# Side-chain requirements of a minibinder against a bacterial globin

The target was a globin domain-containing protein from Alphaproteobacteria, and its sequence may represent one domain of the protein. The site was a largely helical, hydrophobic surface bordered by loops and polar residues. The binder was a 69-residue miniprotein that met it with two helices.

Target sequence: MSLTADQVRLVTESYALIGCSPRPYSELFYHRLLLDHPFARALFPDDLRHQAFVFEKTIAILVREVGNIAGLRPTLADLARKHVGYGVRPYQYEAVGAVLIATFSEILGSRFTPEIREAWETVYAETAGVMIAEAYPDG

Starting binder sequence: DDDDLIEELLELFKDQFEWFEQKLKTTGNPKARWFLFPFYKIFVVAFLVVWRRRGGGGEEEEERRRRRR

Structure prediction before any mutation:
Amino acid sequence: MSLTADQVRLVTESYALIGCSPRPYSELFYHRLLLDHPFARALFPDDLRHQAFVFEKTIAILVREVGNIAGLRPTLADLARKHVGYGVRPYQYEAVGAVLIATFSEILGSRFTPEIREAWETVYAETAGVMIAEAYPDG
Amino acid sequence: DDDDLIEELLELFKDQFEWFEQKLKTTGNPKARWFLFPFYKIFVVAFLVVWRRRGGGGEEEEERRRRRR
Repeated sequence: MSLTADQVRLVTESYALIGCSPRPYSELFYHRLLLDHPFARALFPDDLRHQAFVFEKTIAILVREVGNIAGLRPTLADLARKHVGYGVRPYQYEAVGAVLIATFSEILGSRFTPEIREAWETVYAETAGVMIAEAYPDG
Repeated sequence: DDDDLIEELLELFKDQFEWFEQKLKTTGNPKARWFLFPFYKIFVVAFLVVWRRRGGGGEEEEERRRRRR
């Protein structure tokens, strides 16, 4: 599945609006993540400031290159195959994507239209699908 | 000053990438693996995007790969 030019625009413009929020969205993201998944507290450091900073830089980079994520597929092939050994399956739960999209929905409120939601779901699926498709070519 | 920012980002992601790899390798809890892997995927893709912009995936690199065939 590939992003349309309109979806690229929707992601880019909505991300800019999210950046206008007085609080970093990563703060709300990690709050919601650990509220929704309390067992995960033990996996992260007590101080989440560094994790939140890295997460925001990561998302900003992905948004900057959102139209080109599929083009990384050949480079990711070897990496995806190496990660099959971690026991991850294509059908595994994707908590990060769900919490991220819910975070953006809370920040933007009614401005988080169904079209913007679909565009973000497609970005996340494209990112995750690139790694999964190369690791499990038969499905 | 984009070159300095790119190198700083590569080091930041490399450190985070190694942290996630260690957690994924050492956890015996499948639920923890399933929870952490999406973070790892996102960081890996971001790292490769930054790597590609430094010129690791440019025309010179593509041509070097073809010469190795």

All structures and binding effects described here were predicted by computation, not measured in a laboratory.

The binder's first helix lay along target Q51, V54 and I61. Its second ran from target F39 and L43, past an aromatic pocket lined by F29, Y30, F44 and F55, to R64 and E65. Each mutant carried one or two swaps in the binder and was compared with the template, meaning the best design up to that point.

## The aromatic pocket and the margins of the site

The first mutant set W19L and K41W against the starting design, and the predicted advantage lay heavily with the template. Binder W19 had rested on target F44, and binder K41 on target M131, but the mutant could not be placed reliably. A leucine may have covered too little of F44, or a tryptophan may have crowded the surface around M131; the pair did not separate these possibilities.

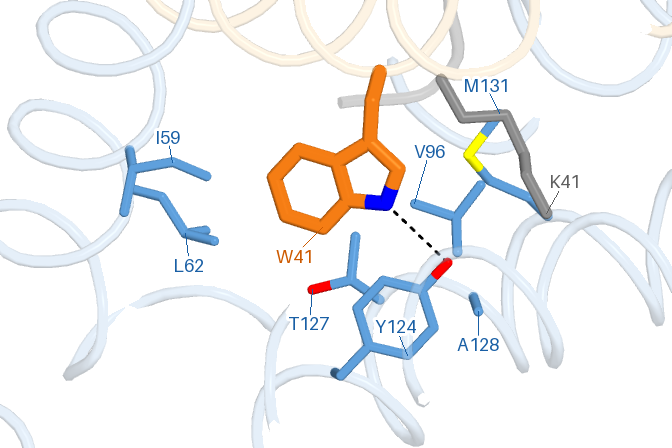
The K41W swap is shown near target Y124, T127, A128 and M131, with the old side chain gray, the new one orange and target residues blue. Only one of the repeated predictions is pictured each time, with dashes for its possible hydrogen bonds; some don't hold up in repeat predictions, and the text doesn't count them.

For R52S, the computed binding verdict was steady, and the template was retained. Binder R52, on the second helix, had leaned on target L72, whereas serine made no lasting contact. Binder V44 and A46 picked up target M131 and L62, respectively. The arginine's contact thus appeared dispensable, or easily compensated.

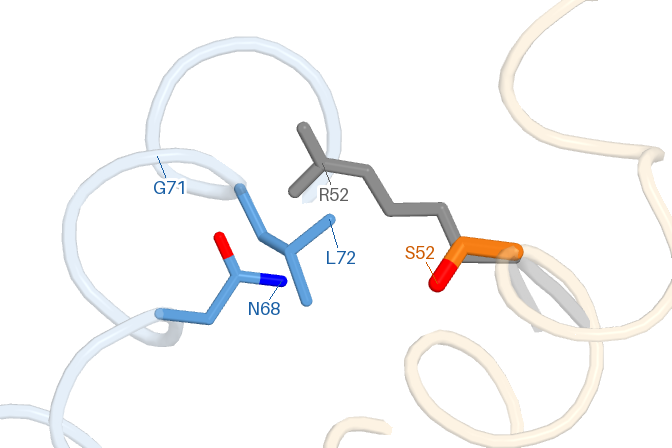
The R52S swap is shown beside target N68, G71 and L72.

According to the structural model, R33L with F39K greatly decreased binding, leaving no credible docked arrangement. Binder R33 had only grazed target Y86, but binder F39 had sat among target F29, Y30, L33, F44, F55 and V96. Burying a charge in such a nonpolar pocket is costly, which made the lysine the likelier cause, although it was not tested alone.

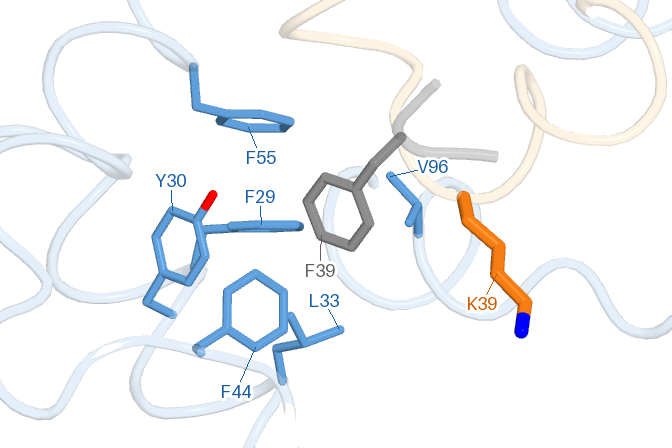
The F39K swap, with the mutant overlaid on the earlier design's pose, is shown among target F29, Y30, L33, F44, F55 and V96.

The predicted outcome of F35I with R53L was a large improvement in engagement, and this mutant became the template. At binder position 35, isoleucine kept the phenylalanine's contacts with target H37, F39, A40 and F44, and exchanged L33 for L43. Binder R53 had formed a salt bridge with target E65 while lying near the like charge of target R64; leucine simply packed against E65. Binder F20 also reached target F44, and binder R33 hydrogen-bonded to the backbone of target Y86, while the first helix shed contacts with target F53 and I61. Better shape matching and relief of repulsion were both plausible, and neither swap could be credited alone.

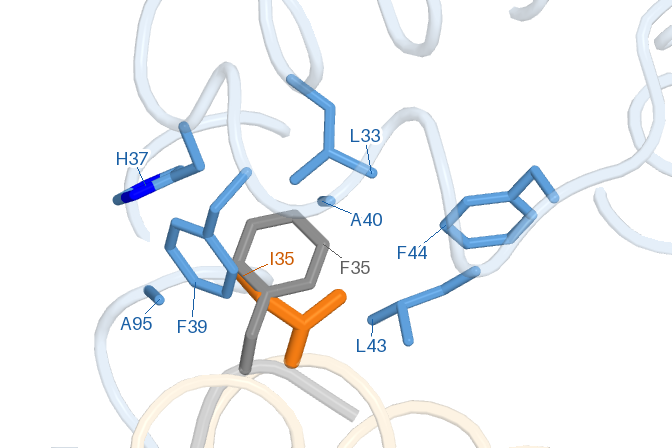
The F35I swap is shown against target L33, H37, F39, A40, L43 and F44.

## H83, Y86 and the neighbouring helices

When Y40Q was made in this binder, predicted binding went down. Binder Y40 had both packed against target H83 and hydrogen-bonded to it, while glutamine scarcely reached it. Glutamine can also form hydrogen bonds, so the loss suggested that the length and flat ring of tyrosine mattered here.

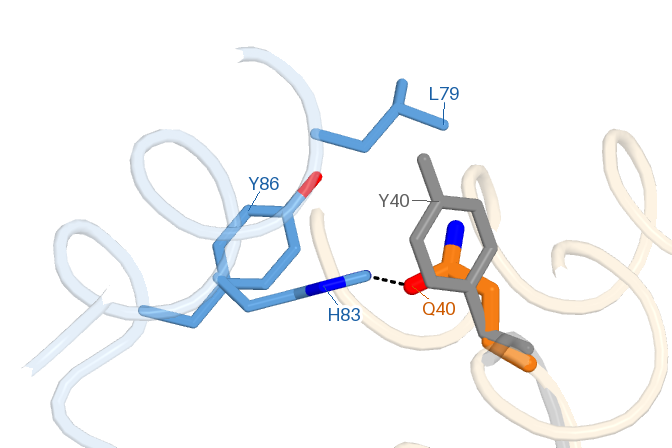
The Y40Q swap is shown near target L79, H83 and Y86.

Introducing L48V and V50M into the template weakened modelled binding. Binder V48 packed against target T75 and L76, which the leucine had only brushed, and binder M50 retained the valine's contact with target I61. These local contacts did not explain the decline. Further away, binder R33 lost its hydrogen bond to the target Y86 backbone, perhaps reflecting a small shift of the helix.

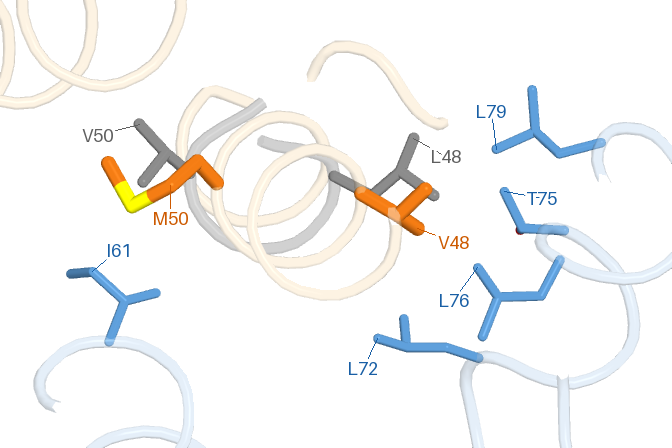
The L48V and V50M swaps are shown with target I61, L72, T75 and L76.

In the comparison of F39K and F43Q with the template, the prediction strongly favored the template. Binder F39 had filled the aromatic pocket, and binder F43, one turn along, had covered target V54, F55 and T58. With both rings replaced by polar groups, no dependable complex emerged, probably because the hydrophobic centre of the interface had been stripped away.

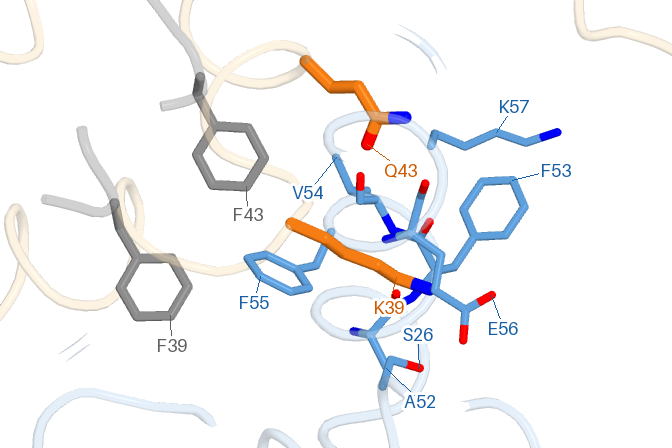
The F39K and F43Q mutant, overlaid on the earlier design's pose, is shown near target F53, V54, F55 and K57.

The verdict on E21N with K25R was essentially no change in predicted binding, so neither was carried forward. Both lay on the binder's first helix. E21 had hydrogen-bonded to target Y86, whereas asparagine only skimmed target H83 and Y86. At binder position 25, lysine and arginine alike hardly met Y86. This peripheral hydrogen bond seemed to be worth little, as is common where water competes for the same groups.

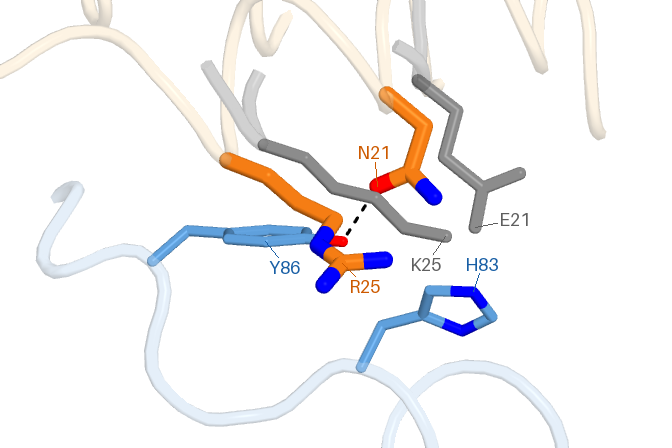
The E21N and K25R swaps are shown beside target H83 and Y86.

## The L43 patch and the flanks of the second helix

In the model, I35A with L48R sharply decreased binding, and the binder found no convincing position. Binder I35 had covered target H37, F39, A40, L43 and F44, a patch too broad for alanine to fill. Binder L48 had lightly touched target L72, T75 and L76, mostly nonpolar surroundings for an arginine. Either swap could have been responsible.

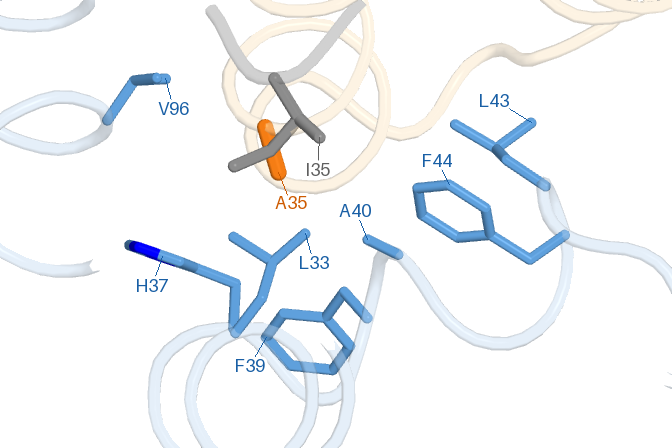
The I35A swap is shown facing target H37, F39, A40, L43 and F44.

The computed outcome of K31F with K41M was no appreciable change, and the template stood. Binder F31 rested on target F39, as the lysine had. Binder M41 kept the contact with target M131 and added target Y93, and binder R52 settled against target N68. Making both positions more hydrophobic brought no evident benefit, possibly because the lysines' aliphatic stems already supplied adequate packing.

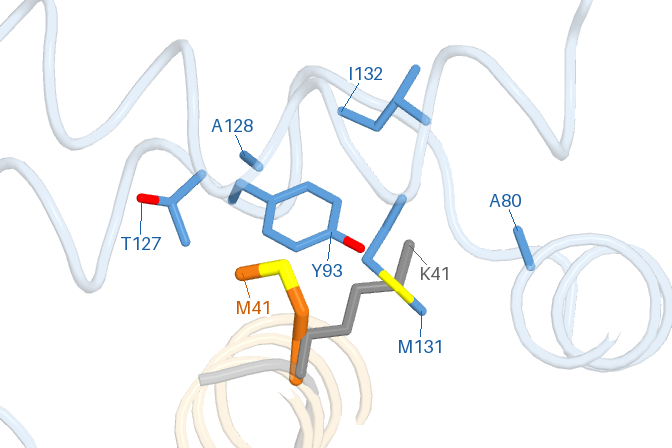
The K41M swap is shown near target Y93, T127, A128 and M131.

With F39A and R52K made together, predicted binding fell steeply, and no trustworthy pose remained. Binder R52 had only marginal contact with target N68, G71 and L72, and serine had earlier been tolerated there. Suspicion therefore fell on binder position 39, where alanine would leave the aromatic pocket empty. Alongside the lysine mutants, this suggested that the pocket needed bulk as well as nonpolar character.

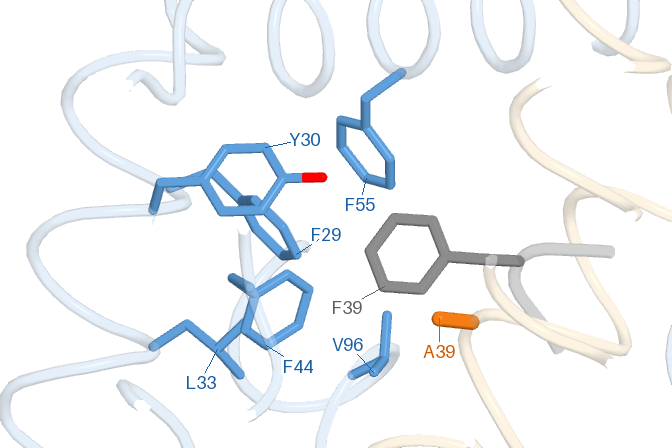
The F39A swap is shown within the pocket of target F29, Y30, L33, F44, F55 and V96.

When L36M was introduced into the template, modelled binding was weakened. Binder L36 had packed against target L43, and methionine did not hold that contact. The hydrogen bond from binder R33 to the target Y86 backbone also disappeared, and new packing elsewhere, including binder L12 on target F53, did not compensate. The branched, less flexible leucine apparently suited this spot better.

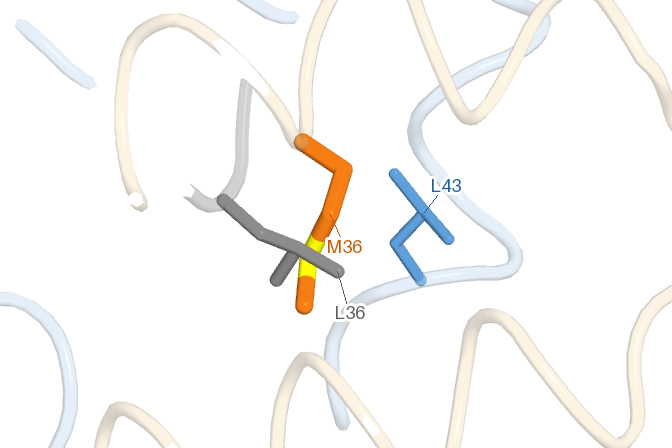
The L36M swap is shown next to target L43.

Weighing F43M and L53A against the template gave the predicted advantage to the template. Binder M43 kept target V54 but lost the phenylalanine's contacts with F55 and T58, and binder A53 no longer reached target E65. The first helix also rearranged its contacts, with binder F13 leaving target K57 and T58. Both swaps reduced coverage, so each may have contributed.

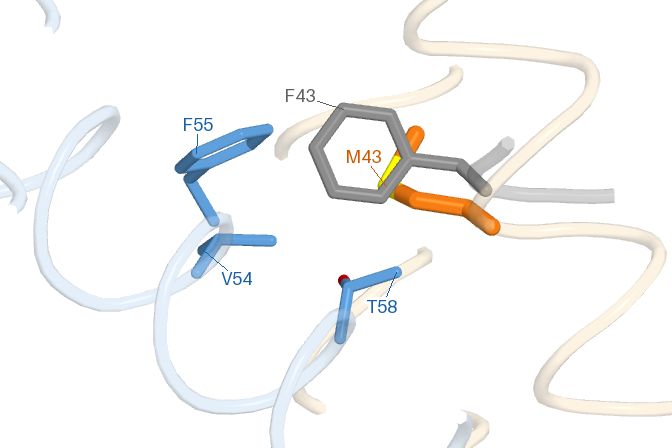
The F43M swap is shown against target V54, F55 and T58.

For K25M with L53Y, the predicted verdict was that binding worsened. Binder M25 gave up the lysine's faint contact with target Y86. Binder Y53 packed against target R64 and E65 and hydrogen-bonded to E65, where leucine had only packed against E65. The contacts did not account for this result, a reminder that an added hydrogen bond need not make a better design.

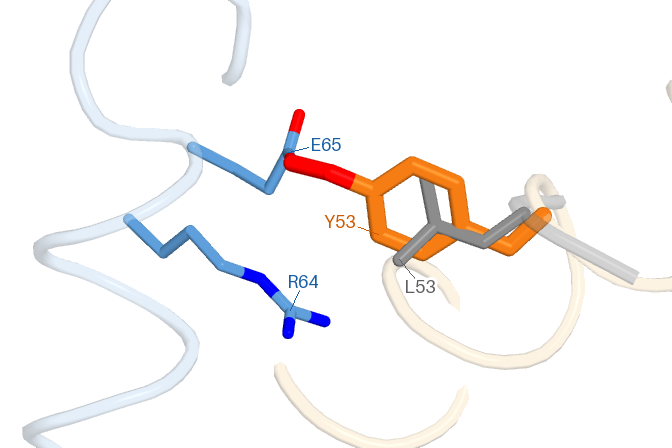
The L53Y swap is shown beside target R64 and E65.

## The surface around Q92, Y93 and M131

According to the model, W34S increased binding, and it was carried into the template. Binder W34 had packed against target H37 and A95, whereas serine made only glancing contact with target Q92 and Y93. The gain was isolated to this swap but was not explained by added contacts. The bulky indole may have hindered the seating of the second helix.

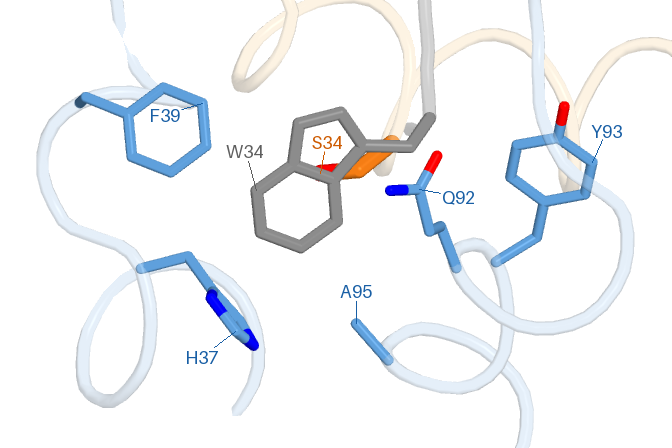
The W34S swap is shown near target H37, Q92, Y93 and A95.

The expected outcome of K41N with I42L was an improvement in engagement, and both swaps joined the template. Binder K41 had lain against target A128 and M131; asparagine packed against Y93 and M131 and hydrogen-bonded to the backbone of T127. Binder I42 had contacted target Y124, while leucine lightly touched F55, T58, L62 and T127. Binder W19 also regained target F44. The backbone hydrogen bond offered an attractive explanation, since methionine had reached Y93 without evident benefit, but the asparagine was never tested alone.

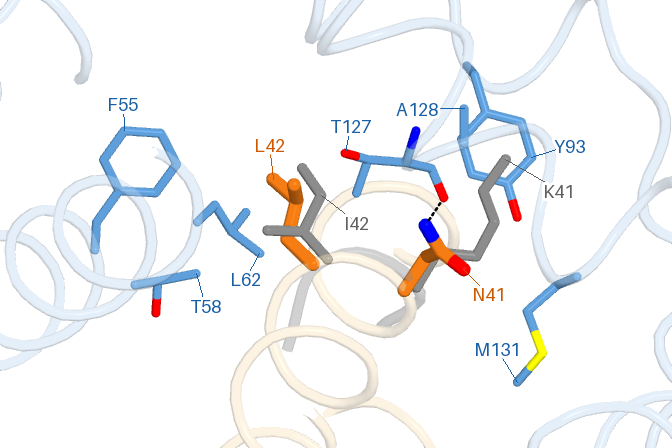
The K41N and I42L swaps are shown among target F55, T58, L62, Y93, T127 and M131.

When F37G was made, predicted binding stayed put, and the phenylalanine was kept. Binder F37 had packed against target V88, Q92 and Y93, contacts that glycine largely gave up. Meanwhile, binder L24 and K25 settled on target Y86, and the backbone of binder P30 hydrogen-bonded to target Q92. These gains may have offset the missing ring.

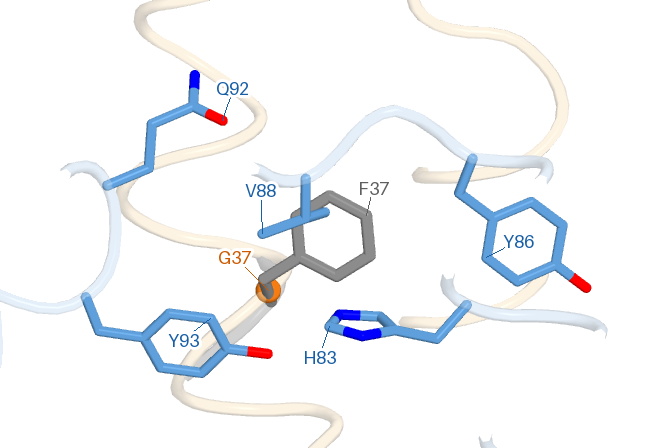
The F37G swap is shown near target H83, Y86, V88, Q92 and Y93.

Introducing F37K with F43M weakened computed binding. Binder K37 made no persistent contact, and binder M43 held target V54 but lost T58. Binder Q16 also lost its hydrogen bond to target Q51, and binder F20 and Y40 lost their packing against target F44 and H83, respectively. Because glycine had been tolerated at position 37 and F43M had featured in an earlier decline, the methionine was a reasonable suspect, although a cost from the lysine could not be excluded.

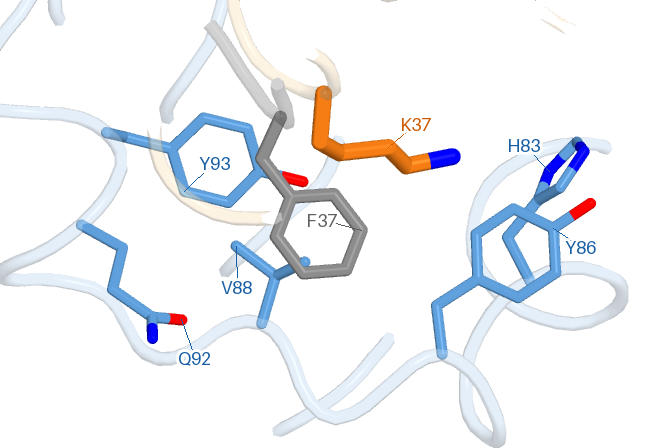
The F37K swap is shown near target H83, Y86, V88, Q92 and Y93.

## The interface as a whole

The best design carried W34S, F35I, K41N, I42L and R53L. It was predicted to bind far better than the starting design, and its interface was modelled with confidence.

Final binder sequence: DDDDLIEELLELFKDQFEWFEQKLKTTGNPKARSILFPFYNLFVVAFLVVWRLRGGGGEEEEERRRRRR

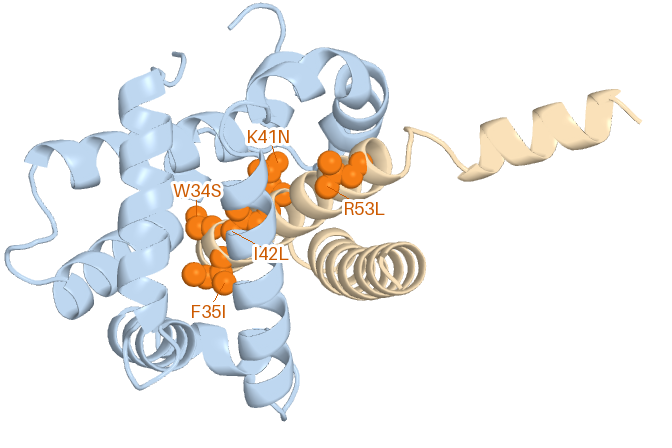
The final complex is shown with the target pale blue, the binder pale orange and the side chains that differ from the start as orange spheres.

The predictions favored a hydrophobic core on the binder's second helix: phenylalanine at 39 in the target's aromatic pocket, phenylalanine at 43 over target V54 and T58, and isoleucine at 35 and leucine at 36 around target L43. Binder Y40 supplied both a ring and a hydrogen bond to target H83. On the first helix, binder F13, Q16, W19 and F20 completed the modelled interface, though none was varied alone.

Around this core, the predictions favored modest side chains: serine at binder position 34, asparagine at 41 within reach of the target T127 backbone, leucine at 42, and leucine at 53 beside target R64 and E65. Most of these preferences came from paired swaps. Binder positions 21, 31, 37 and 52 each tolerated a replacement.

The clearest thing to avoid was a charged or small residue at binder position 39. The predictions also disfavored glutamine at 40, methionine at 36 and tryptophan at 34 and, less directly, the loss of the ring at 43, alanine at 35, tryptophan at 41 and arginine at 48.